The target was a Bro-N domain-containing protein from Bacteroidales, possibly a single domain of it: MFQTFLINGKNKRYAMIKIGNFEIEYDRNAPERVAVKIETDKNGEVWLSKCDIARAYDVFVQSVNAGLKSLAKTGDFDEYTDVRVEHFIYNGKNCSTDLYGLKTIVALGFRMKGLKCEAFRKWAARRLAESFEAKKNTVILCMTGEKRKGLN

The starting nanobody, numbered sequentially along its chain, was: QVQLQESGGGLVQAGGSLRLSCAASGTTLSNYYNGWYRQAPGKEREFVATIYGRDRTYYADSVKGRFTISRDNAKNTVYLQMNSLKPEDTAVYYCAVIKRNIYDNSPPKVYWGQGTQVTVSS

Predicted structure:
């Protein structure tokens, strides 16, 4: 596991190399009660390392690598637009780590195998269906030619 | 095979400006992370700026607001505009192309230019 932050107890100086958080609460004895917690920063964004994604889905990092490759193959992930490189100082050296945004984190849940991945997909499908039921009308999507960077 | 040629270095007075260029052959810069690094005498090579993707740039804290990295894909050239230069900016500046494979855990492969000297006098 990569160490992406320094922890020395109660000191707020330590760094955590992530933005927001993504957690799947899963009980093997009650998988239907899965809950997904998405915590965004002030800009509505989530950016996690591969290690944090692997931990969130309870998979090996090699599974995340394969999922990213699968997404890239289908045009659903582009390394040069969908990765944020975060620079920091660790033990006096200049370091960097790659962070992956919420869109990619969610998409990976649909490409990887595992119990948490399966639970996440069922949860996502339920939540999406419920959102349309709650609206009780046809959603008219206003599609523009403009793309606004930084909305998430 | 990959060749990087830096130019635009020289002697400048504090507060002045320089524009560094890095022309590449044997690779297409827009497909990779491109960067500028610098090395002062007696110090390790340090990160200055990087550009990747369409519009993503990052800068070392010491140069933020003063230096700007840009790329001209038609000329296969990356630039570093250096404004408000300080004596502390004196170093050999190196262009880098960083080839990464994010689909496994292999280390990145970095191609370096030969460097161009920047000297800022007080």
């Amino acid at each position: 596991m990569f160490q992406t932050f320094l922890i020395n107890g109660k000191n707020k100086r330590y760094a955590m190399i992530k933005i927001g958080n993504f957690e799947i609460e899963y009980d093997r004895n009650a998988p239907e009660r899965v809950a997904v917690k998405i915590e965004t920063d002030k800009n509505g964004e989530v950016w996690l390392s591969k290690c944090d994604i692997a931990r969130a889905y309870d998979v090996f990092v090699q599974s995340v690598n394969a999922g990213l490759k699968s997404l890239a193959k289908t045009g659903d992930f582009d390394e040069y637009t969908d990765v944020r490189v975060e620079h920091f100082i660790y033990n006096g050296k200049n370091c960097s780590t790659d962070l992956y945004g919420l869109k990619t984190i969610v998409a990976l849940g649909f490409r990887m195998k595992g119990l948490k991945c399966e639970a996440f997909r069922k949860w996502a499908a339920r939540r999406l269906a419920e959102s349309f039921e709650a609206k009780k009308n046809t959603v008219i999507l206003c599609m523009t030619g403009e793309k606004r960077k930084g909305l998430n | 095979q990959v060749q990087l040629q830096e130019s635009g270095g020289g002697l400048v007075q504090a507060g002045g400006s320089l524009r560094l260029s890095c022309a590449a052959s044997g690779t297409t810069l827009s497909n990779y992370y491109n960067g500028w690094y610098r090395q002062a005498p007696g110090k390790e090579r340090e990160f200055v700026a990087t550009i990747y993707g369409r519009d993503r740039t990052y800068y070392a804290d010491s140069v933020k607001g003063r230096f700007t990295i840009s790329r001209d894909n038609a000329k296969n050239t990356v630039y570093l505009q250096m404004n408000s230069l300080k004596p502390e900016d004196t170093a050999v500046y190196y262009c880098a192309v960083i080839k990464r494979n994010i689909y496994d855990n292999s280390p990145p492969k970095v191609y370096w230019g030969q460097g161009t000297q920047v000297t800022v006098s007080s």

Every structure and effect reported here rested on a computed prediction of the interface, not on measurement.

The first mutant, Y33E/R56T/P108N, gave a gain in predicted affinity. In the binder's CDR1, Y33 had rested on target Y80 and V85, whereas E33 only grazed target V85 and H87. The CDR2 change withdrew R56 from target R84, plausibly relieving repulsion between two positive charges, while CDR3 position 108 made no lasting contact in either form. Binder Y103 also gained a hydrogen bond to target E79. No single change could be credited, and all three passed into the new parent.

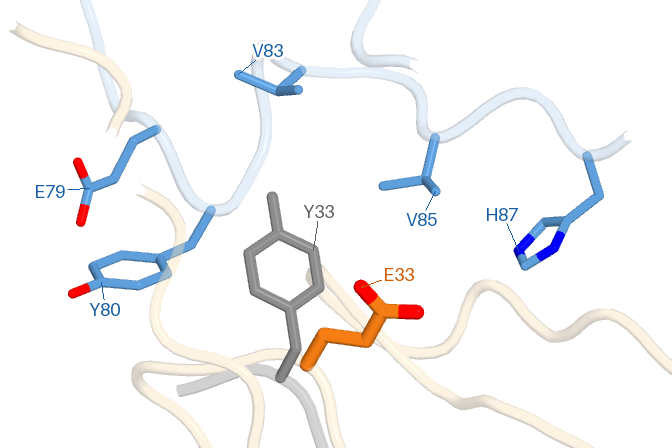
Y33E, with the old side chain in gray, the new one in orange, and target residues including Y80, V85 and H87 in blue. Each close-up shows one of several predicted models, with close polar atoms joined by dashes; only those that persist from model to model count as bonds in the text.

Predicted binding after Y58L/Y103I was far weaker. In the parent, Y58 of CDR2 lay against target H87, and Y103 of CDR3 nestled among target L68, K69, A72 and F77 while bonding to E79. The mutant could not be placed reliably, perhaps because the aliphatic replacements offered neither a flat ring nor a hydroxyl. The parent was kept.

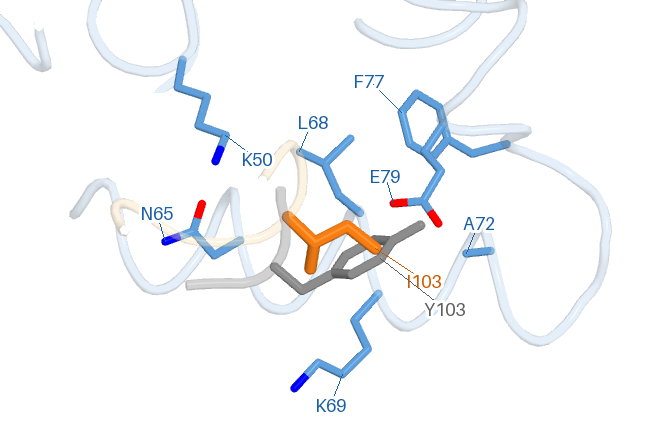
Y103I among target L68, K69, A72, F77 and E79.

For S30A/Y103P/N105Y, the computed verdict on binding was strongly unfavorable. Binder S30 had no regular partner, but the other changes removed the Y103 ring and the N105 amide that hydrogen-bonded to target N65. Proline may also have distorted CDR3 by restricting its backbone. No dependable binding arrangement emerged, and the changes were dropped.

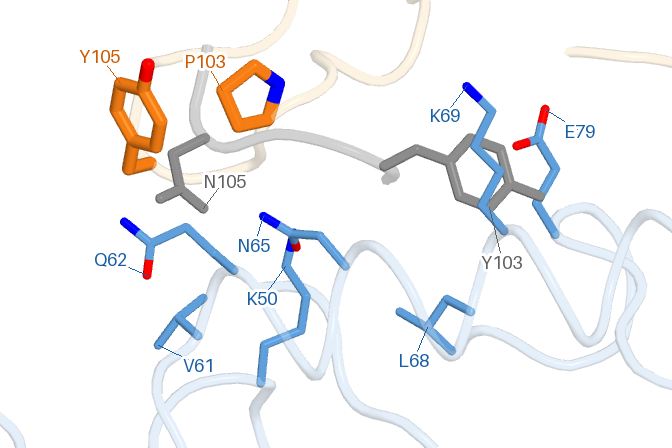
Y103P/N105Y laid onto the parent's pose, near target N65, L68, K69 and E79.

The Y52L/D104S/N105L mutant was predicted to bind much worse and was set aside. In CDR2, Y52 had covered target R84 and V85 and hydrogen-bonded to the V85 backbone; leucine, which lacks the hydroxyl, merely brushed target V83. Binder S104 preserved the backbone bond to target K50, while L105 exchanged the bond to target N65 for contact with V61. The two lost hydrogen bonds offered a likely explanation.

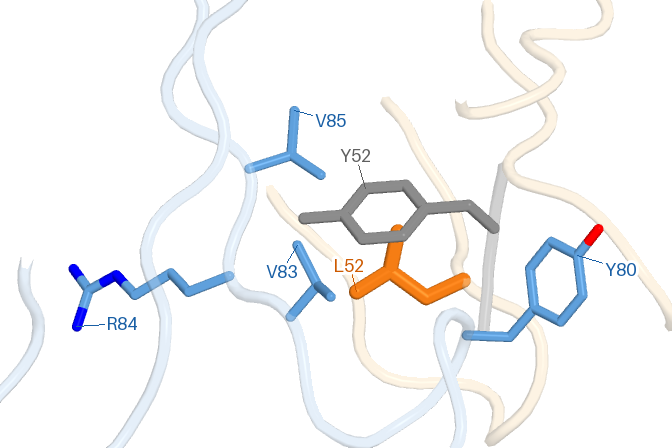
Y52L beside target Y80, V83, R84 and V85.

Mutant T50L/R54E/Y103T showed a large loss of predicted affinity. In the parent's CDR2, T50 had touched target H87 and R54 had no stable partner. Threonine at binder position 103 was probably too short to fill the tyrosine's place, although without a trustworthy pose the cause remained uncertain. The parent stayed unchanged.

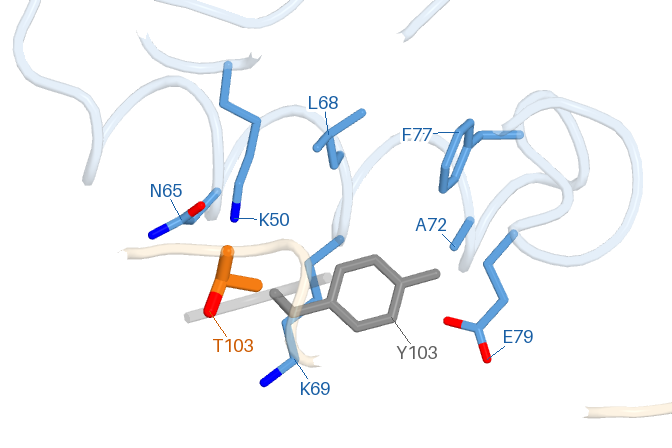
Y103T superimposed on the parent's pose, with target L68, K69, A72, F77 and E79.

Modelled binding after Y32H/Y52L/G53A was weaker, so the parent was retained. Binder H32 kept little of the tyrosine's contact with target Y80, and L52 again lacked the bond to the target's V85 backbone. Binder G53 had shared a main-chain hydrogen bond with target Y80, which gave way to packing by alanine as the pose shifted. That packing apparently did not make up for the losses.

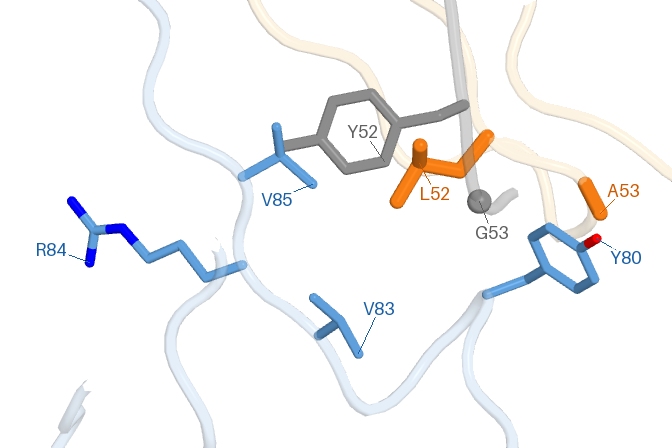
Y52L/G53A next to target Y80, V83, R84 and V85.

The binding prediction for Y32N/E33Q/R54Q was unfavorable. Shortening binder Y32 to asparagine ended its contact with target Y80, while Q33 and Q54 only skimmed target V85 and T81, respectively, in an altered pose. The loss of an aromatic partner for Y80 was a plausible cause, and none of the changes was kept.

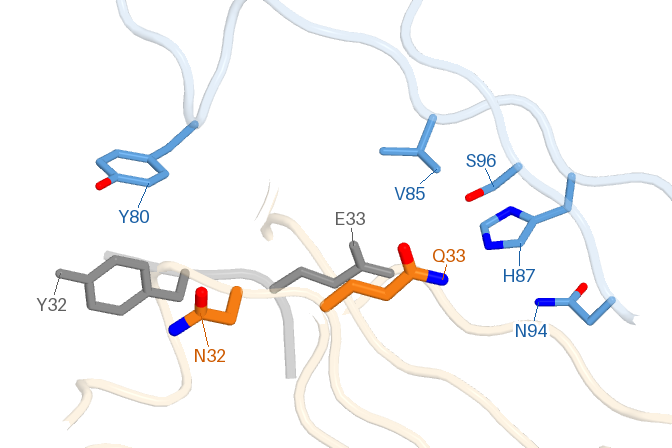
Y32N/E33Q near target Y80, V85 and H87.

The Y32Q/Y103D mutant was expected to bind worse and was not adopted. Binder Q32 scarcely reached target Y80, and D103 made only glancing contact with target N65 and K69. The neighboring I102 lost its backbone bond to target K50 and its packing against target F77 and Y100. A small, charged side chain seemed ill suited to this largely nonpolar patch, although new backbone bonds from binder N101 and D104, to target K50 and N65 respectively, may have limited the damage.

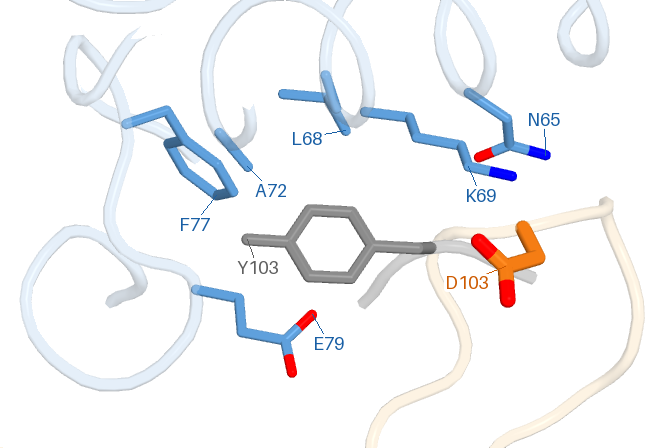
Y103D with target N65, L68, K69, F77 and E79.

Mutant G53S/Y58R brought a loss of predicted affinity. Binder S53, like alanine before it, pressed against target Y80 without glycine's main-chain bond. At binder position 58, arginine gave up the ring's contact with target H87 and placed a positive charge near target R84, where repulsion was likely. The parent stood.

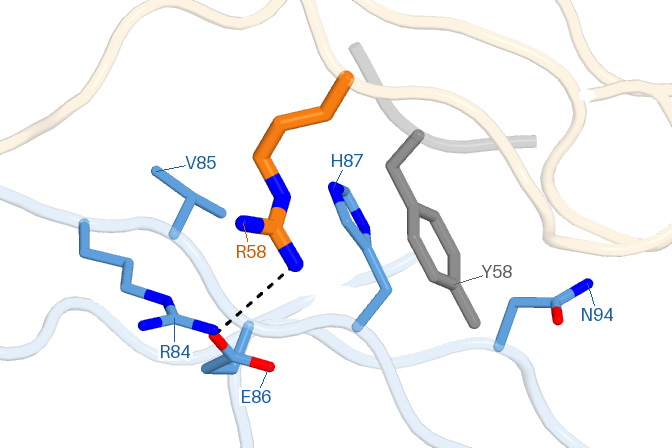
Y58R beside target R84, V85, E86 and H87.

Computed binding after I102D/Y103A was far weaker. In the parent's CDR3, I102 had lain against target L68, F77, E79 and Y100, with its backbone bonded to target K50. Aspartate would bring a negative charge close to E79, and alanine would leave the adjacent tyrosine site mostly empty. These remained inferences, since the discarded mutant had no reliable pose.

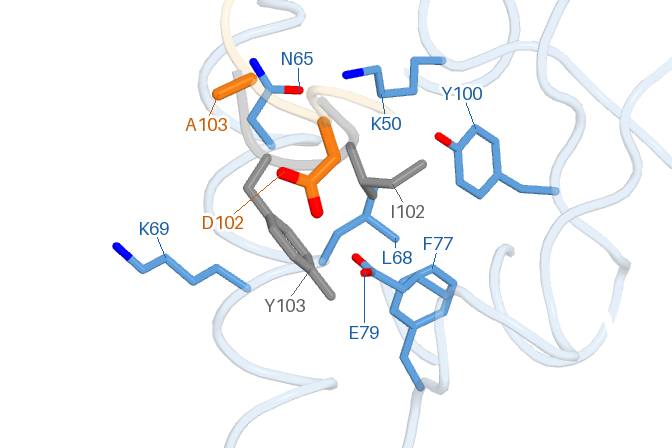
I102D/Y103A laid onto the parent's pose, among target K50, L68, F77, E79 and Y100.

For Y103N/N105S, the predicted effect on binding was strongly unfavorable, and the parent was kept. Both replacements could form hydrogen bonds, but binder N103 lacked the tyrosine's broad surface and S105 may have fallen short of target N65. No well-defined complex was obtained to test either idea.

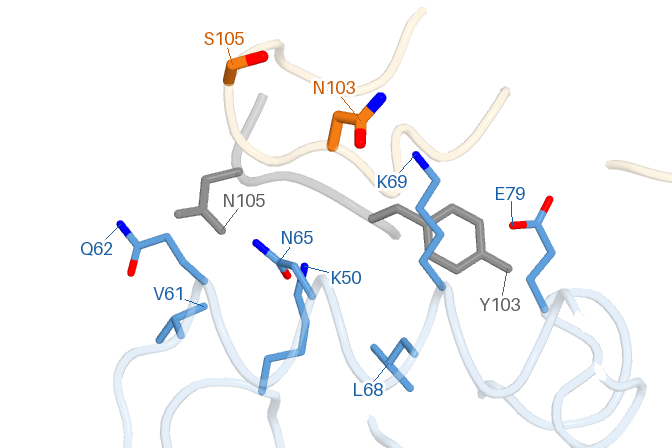
Y103N/N105S superimposed on the parent's pose, near target N65, L68, K69 and E79.

The R100K/N108P mutant was predicted to bind better and became the parent. In CDR3, K100 preserved the salt bridge to target D98 but shed arginine's contact with target V85, while the restored P108 made no lasting contact. The pose shifted, and binder R54 now formed a salt bridge with target D78 and leaned on Y80 and T81. Although binder N31 and I102 each lost some packing, the slimmer lysine or the stiffer proline may have allowed a better overall fit.

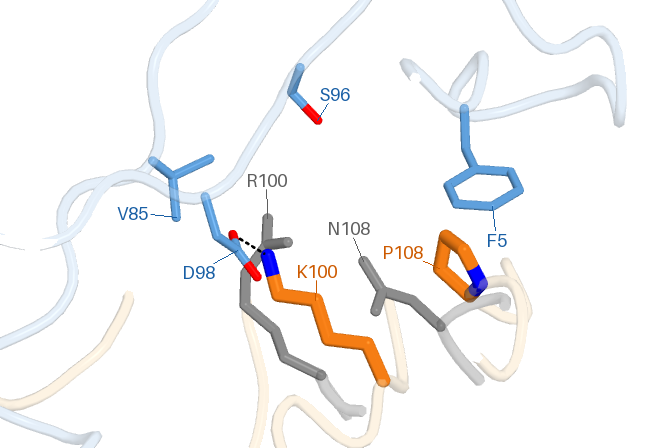
R100K/N108P with target F5, V85, S96 and D98.

Mutant T56R/K100R lost predicted affinity. Restoring these starting residues returned binder R56 to the edge of target V83 and R84, and binder R100 to target V85. The D98 salt bridge survived, but the pose moved and binder R54 left target D78, Y80 and T81. Either arginine could have been responsible, and neither was retained.

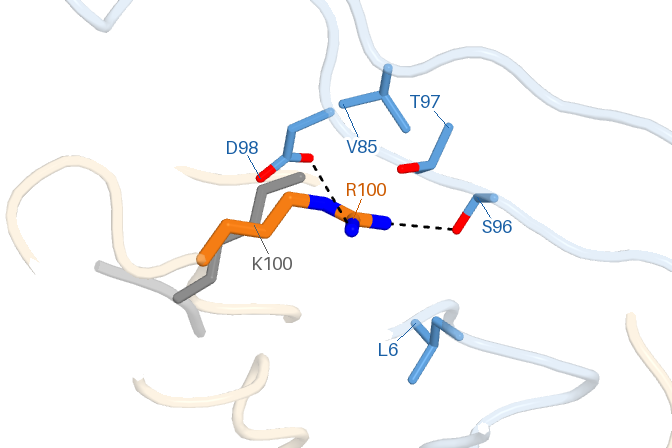
K100R near target V85, S96, T97 and D98.

Binding after S30M/K100R/I102F was modelled as weaker, leaving the parent in place. Binder M30 was as peripheral as serine, and F102 exchanged target F77 for V83 and Y100. Binder R100 added a hydrogen bond to target S96, yet the pose shifted and the contacts of binder R54 vanished again. The recurrence cast suspicion on K100R without isolating it.

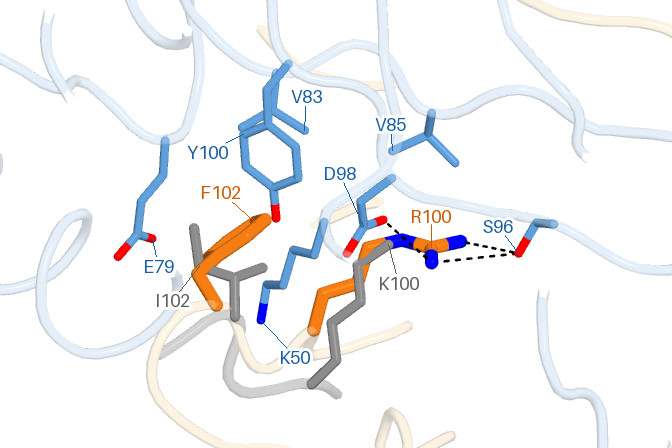
K100R/I102F among target E79, V83, S96, D98 and Y100.

The computed verdict on D104Q/N105Y was strongly unfavorable for binding. These CDR3 positions had supplied a backbone bond to target K50 and a hydrogen bond to target N65. Removing a negative charge near the lysine, or crowding the helix with a tyrosine, might have disturbed them, but the mutant's placement was too uncertain to tell. It was dropped.

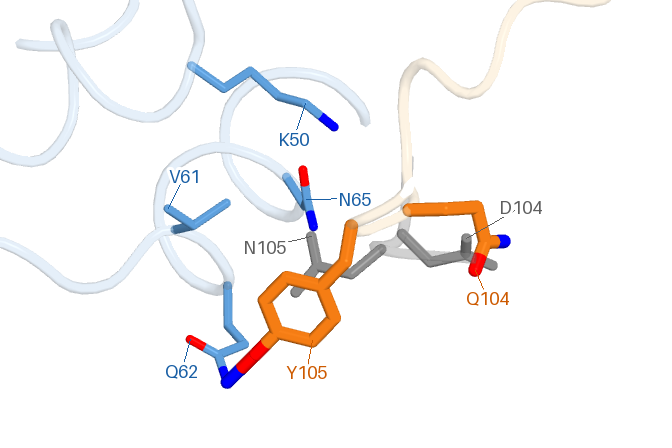
D104Q/N105Y beside target K50, V61, Q62 and N65.

The E33Y/Y58K/V110T mutant was expected to bind much worse and was not carried forward. Binder E33, which in this parent hydrogen-bonded to target H87, gave way to a tyrosine lying on target Y80 and V85. Binder K58 still touched H87 but, like arginine earlier, brought a probably repulsive charge near target R84. Binder T110 only grazed target G9, while binder R54 and Y103 lost their respective bonds to target D78 and E79.

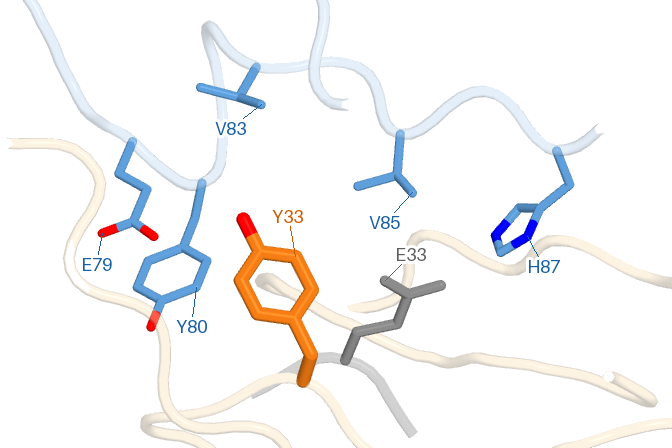
E33Y near target Y80, V85 and H87.

Mutant N101D/I102F produced a gain in predicted affinity, and both changes were kept. Binder F102 retained the backbone bond to target K50 and settled against E79, Y80 and V83, leaving F77. Binder E33 and Y52 also closed on target Y80, and Y58 bonded to the target's H87 backbone, although R54 lost its salt bridge and packing. The larger ring may have filled this surface better. Binder position 101 had no regular partner before or after, so contacts did not explain any contribution from it.

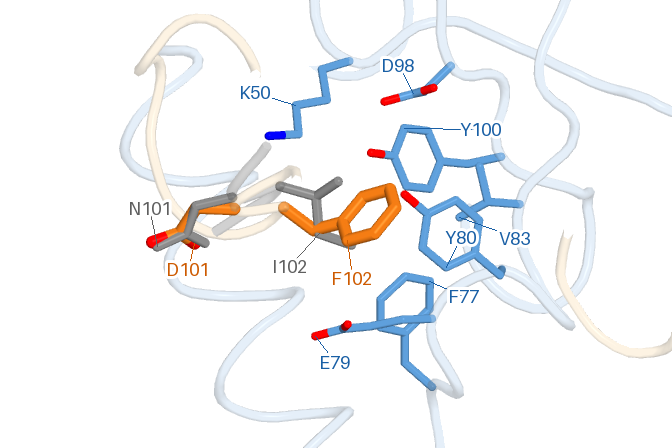
N101D/I102F among target K50, F77, E79, Y80 and V83.

Predicted binding after G53P/R54Y/D104A was far weaker, and the parent was retained. Binder P53 and Y54 both lay against target Y80, and A104 kept the backbone bond to target K50. However, binder E33 lost its hold on target Y80 and H87, and framework R45 lost its backbone bond to target N94. The added CDR2 packing seemed to come at the expense of more useful contacts.

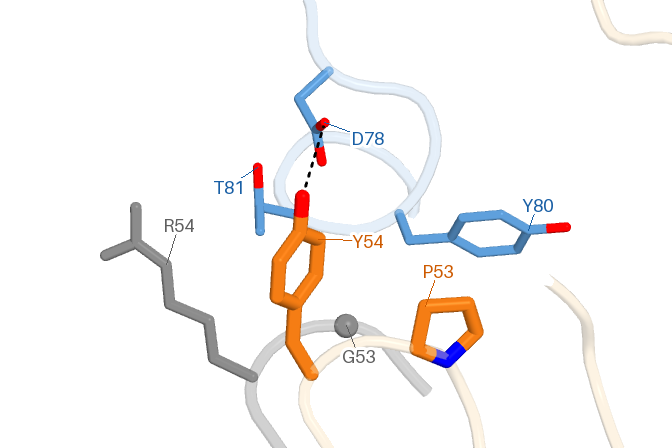
G53P/R54Y beside target D78, Y80 and T81.

The best design overall carried Y33E/R56T/R100K/N101D/I102F, had a confidently modelled interface, and was predicted to bind far better than the starting nanobody: QVQLQESGGGLVQAGGSLRLSCAASGTTLSNYENGWYRQAPGKEREFVATIYGRDTTYYADSVKGRFTISRDNAKNTVYLQMNSLKPEDTAVYYCAVIKKDFYDNSPPKVYWGQGTQVTVSS

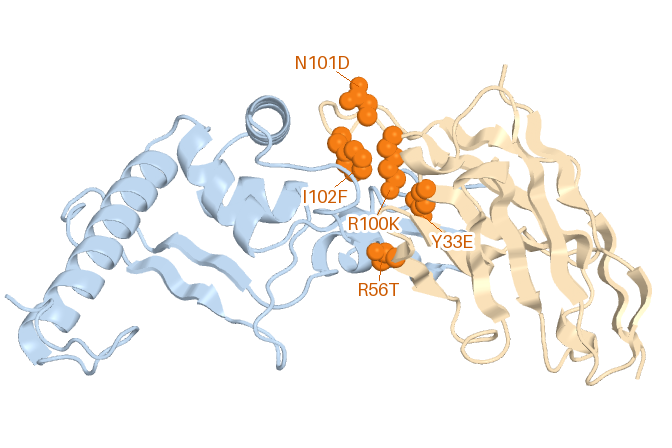
The final complex, with the target in pale blue, the binder in pale orange, and side chains that differ from the start as orange spheres.

Taken together, the predictions favored a binder whose CDR3 presented tyrosine at 103, covering target L68, K69, A72 and F77 and bonding to E79. Every mutant that replaced it fared worse, though always alongside other changes. Around it they favored a large hydrophobic residue at 102, lysine at 100 opposite target D98, and asparagine at 105 opposite target N65, with the backbone of 102 and 104 holding target K50. Aspartate at 104 was best left alone, and aspartate at 101 was at least tolerated.

Outside CDR3, the preferred binder kept tyrosines at 52 and 58 to pack and hydrogen-bond along the target strand from V85 to H87, with glutamate at 33 reaching H87. Its framework also contributed, with E44 pairing with target K93, and Y37, R45 and F47 meeting target N94. The predictions argued against positive charge at binder positions 56 and 58 near target R84, small or acidic residues at 102 and 103, and replacement of binder Y32 or G53. Because the changes came in groups, each of these preferences remained an inference.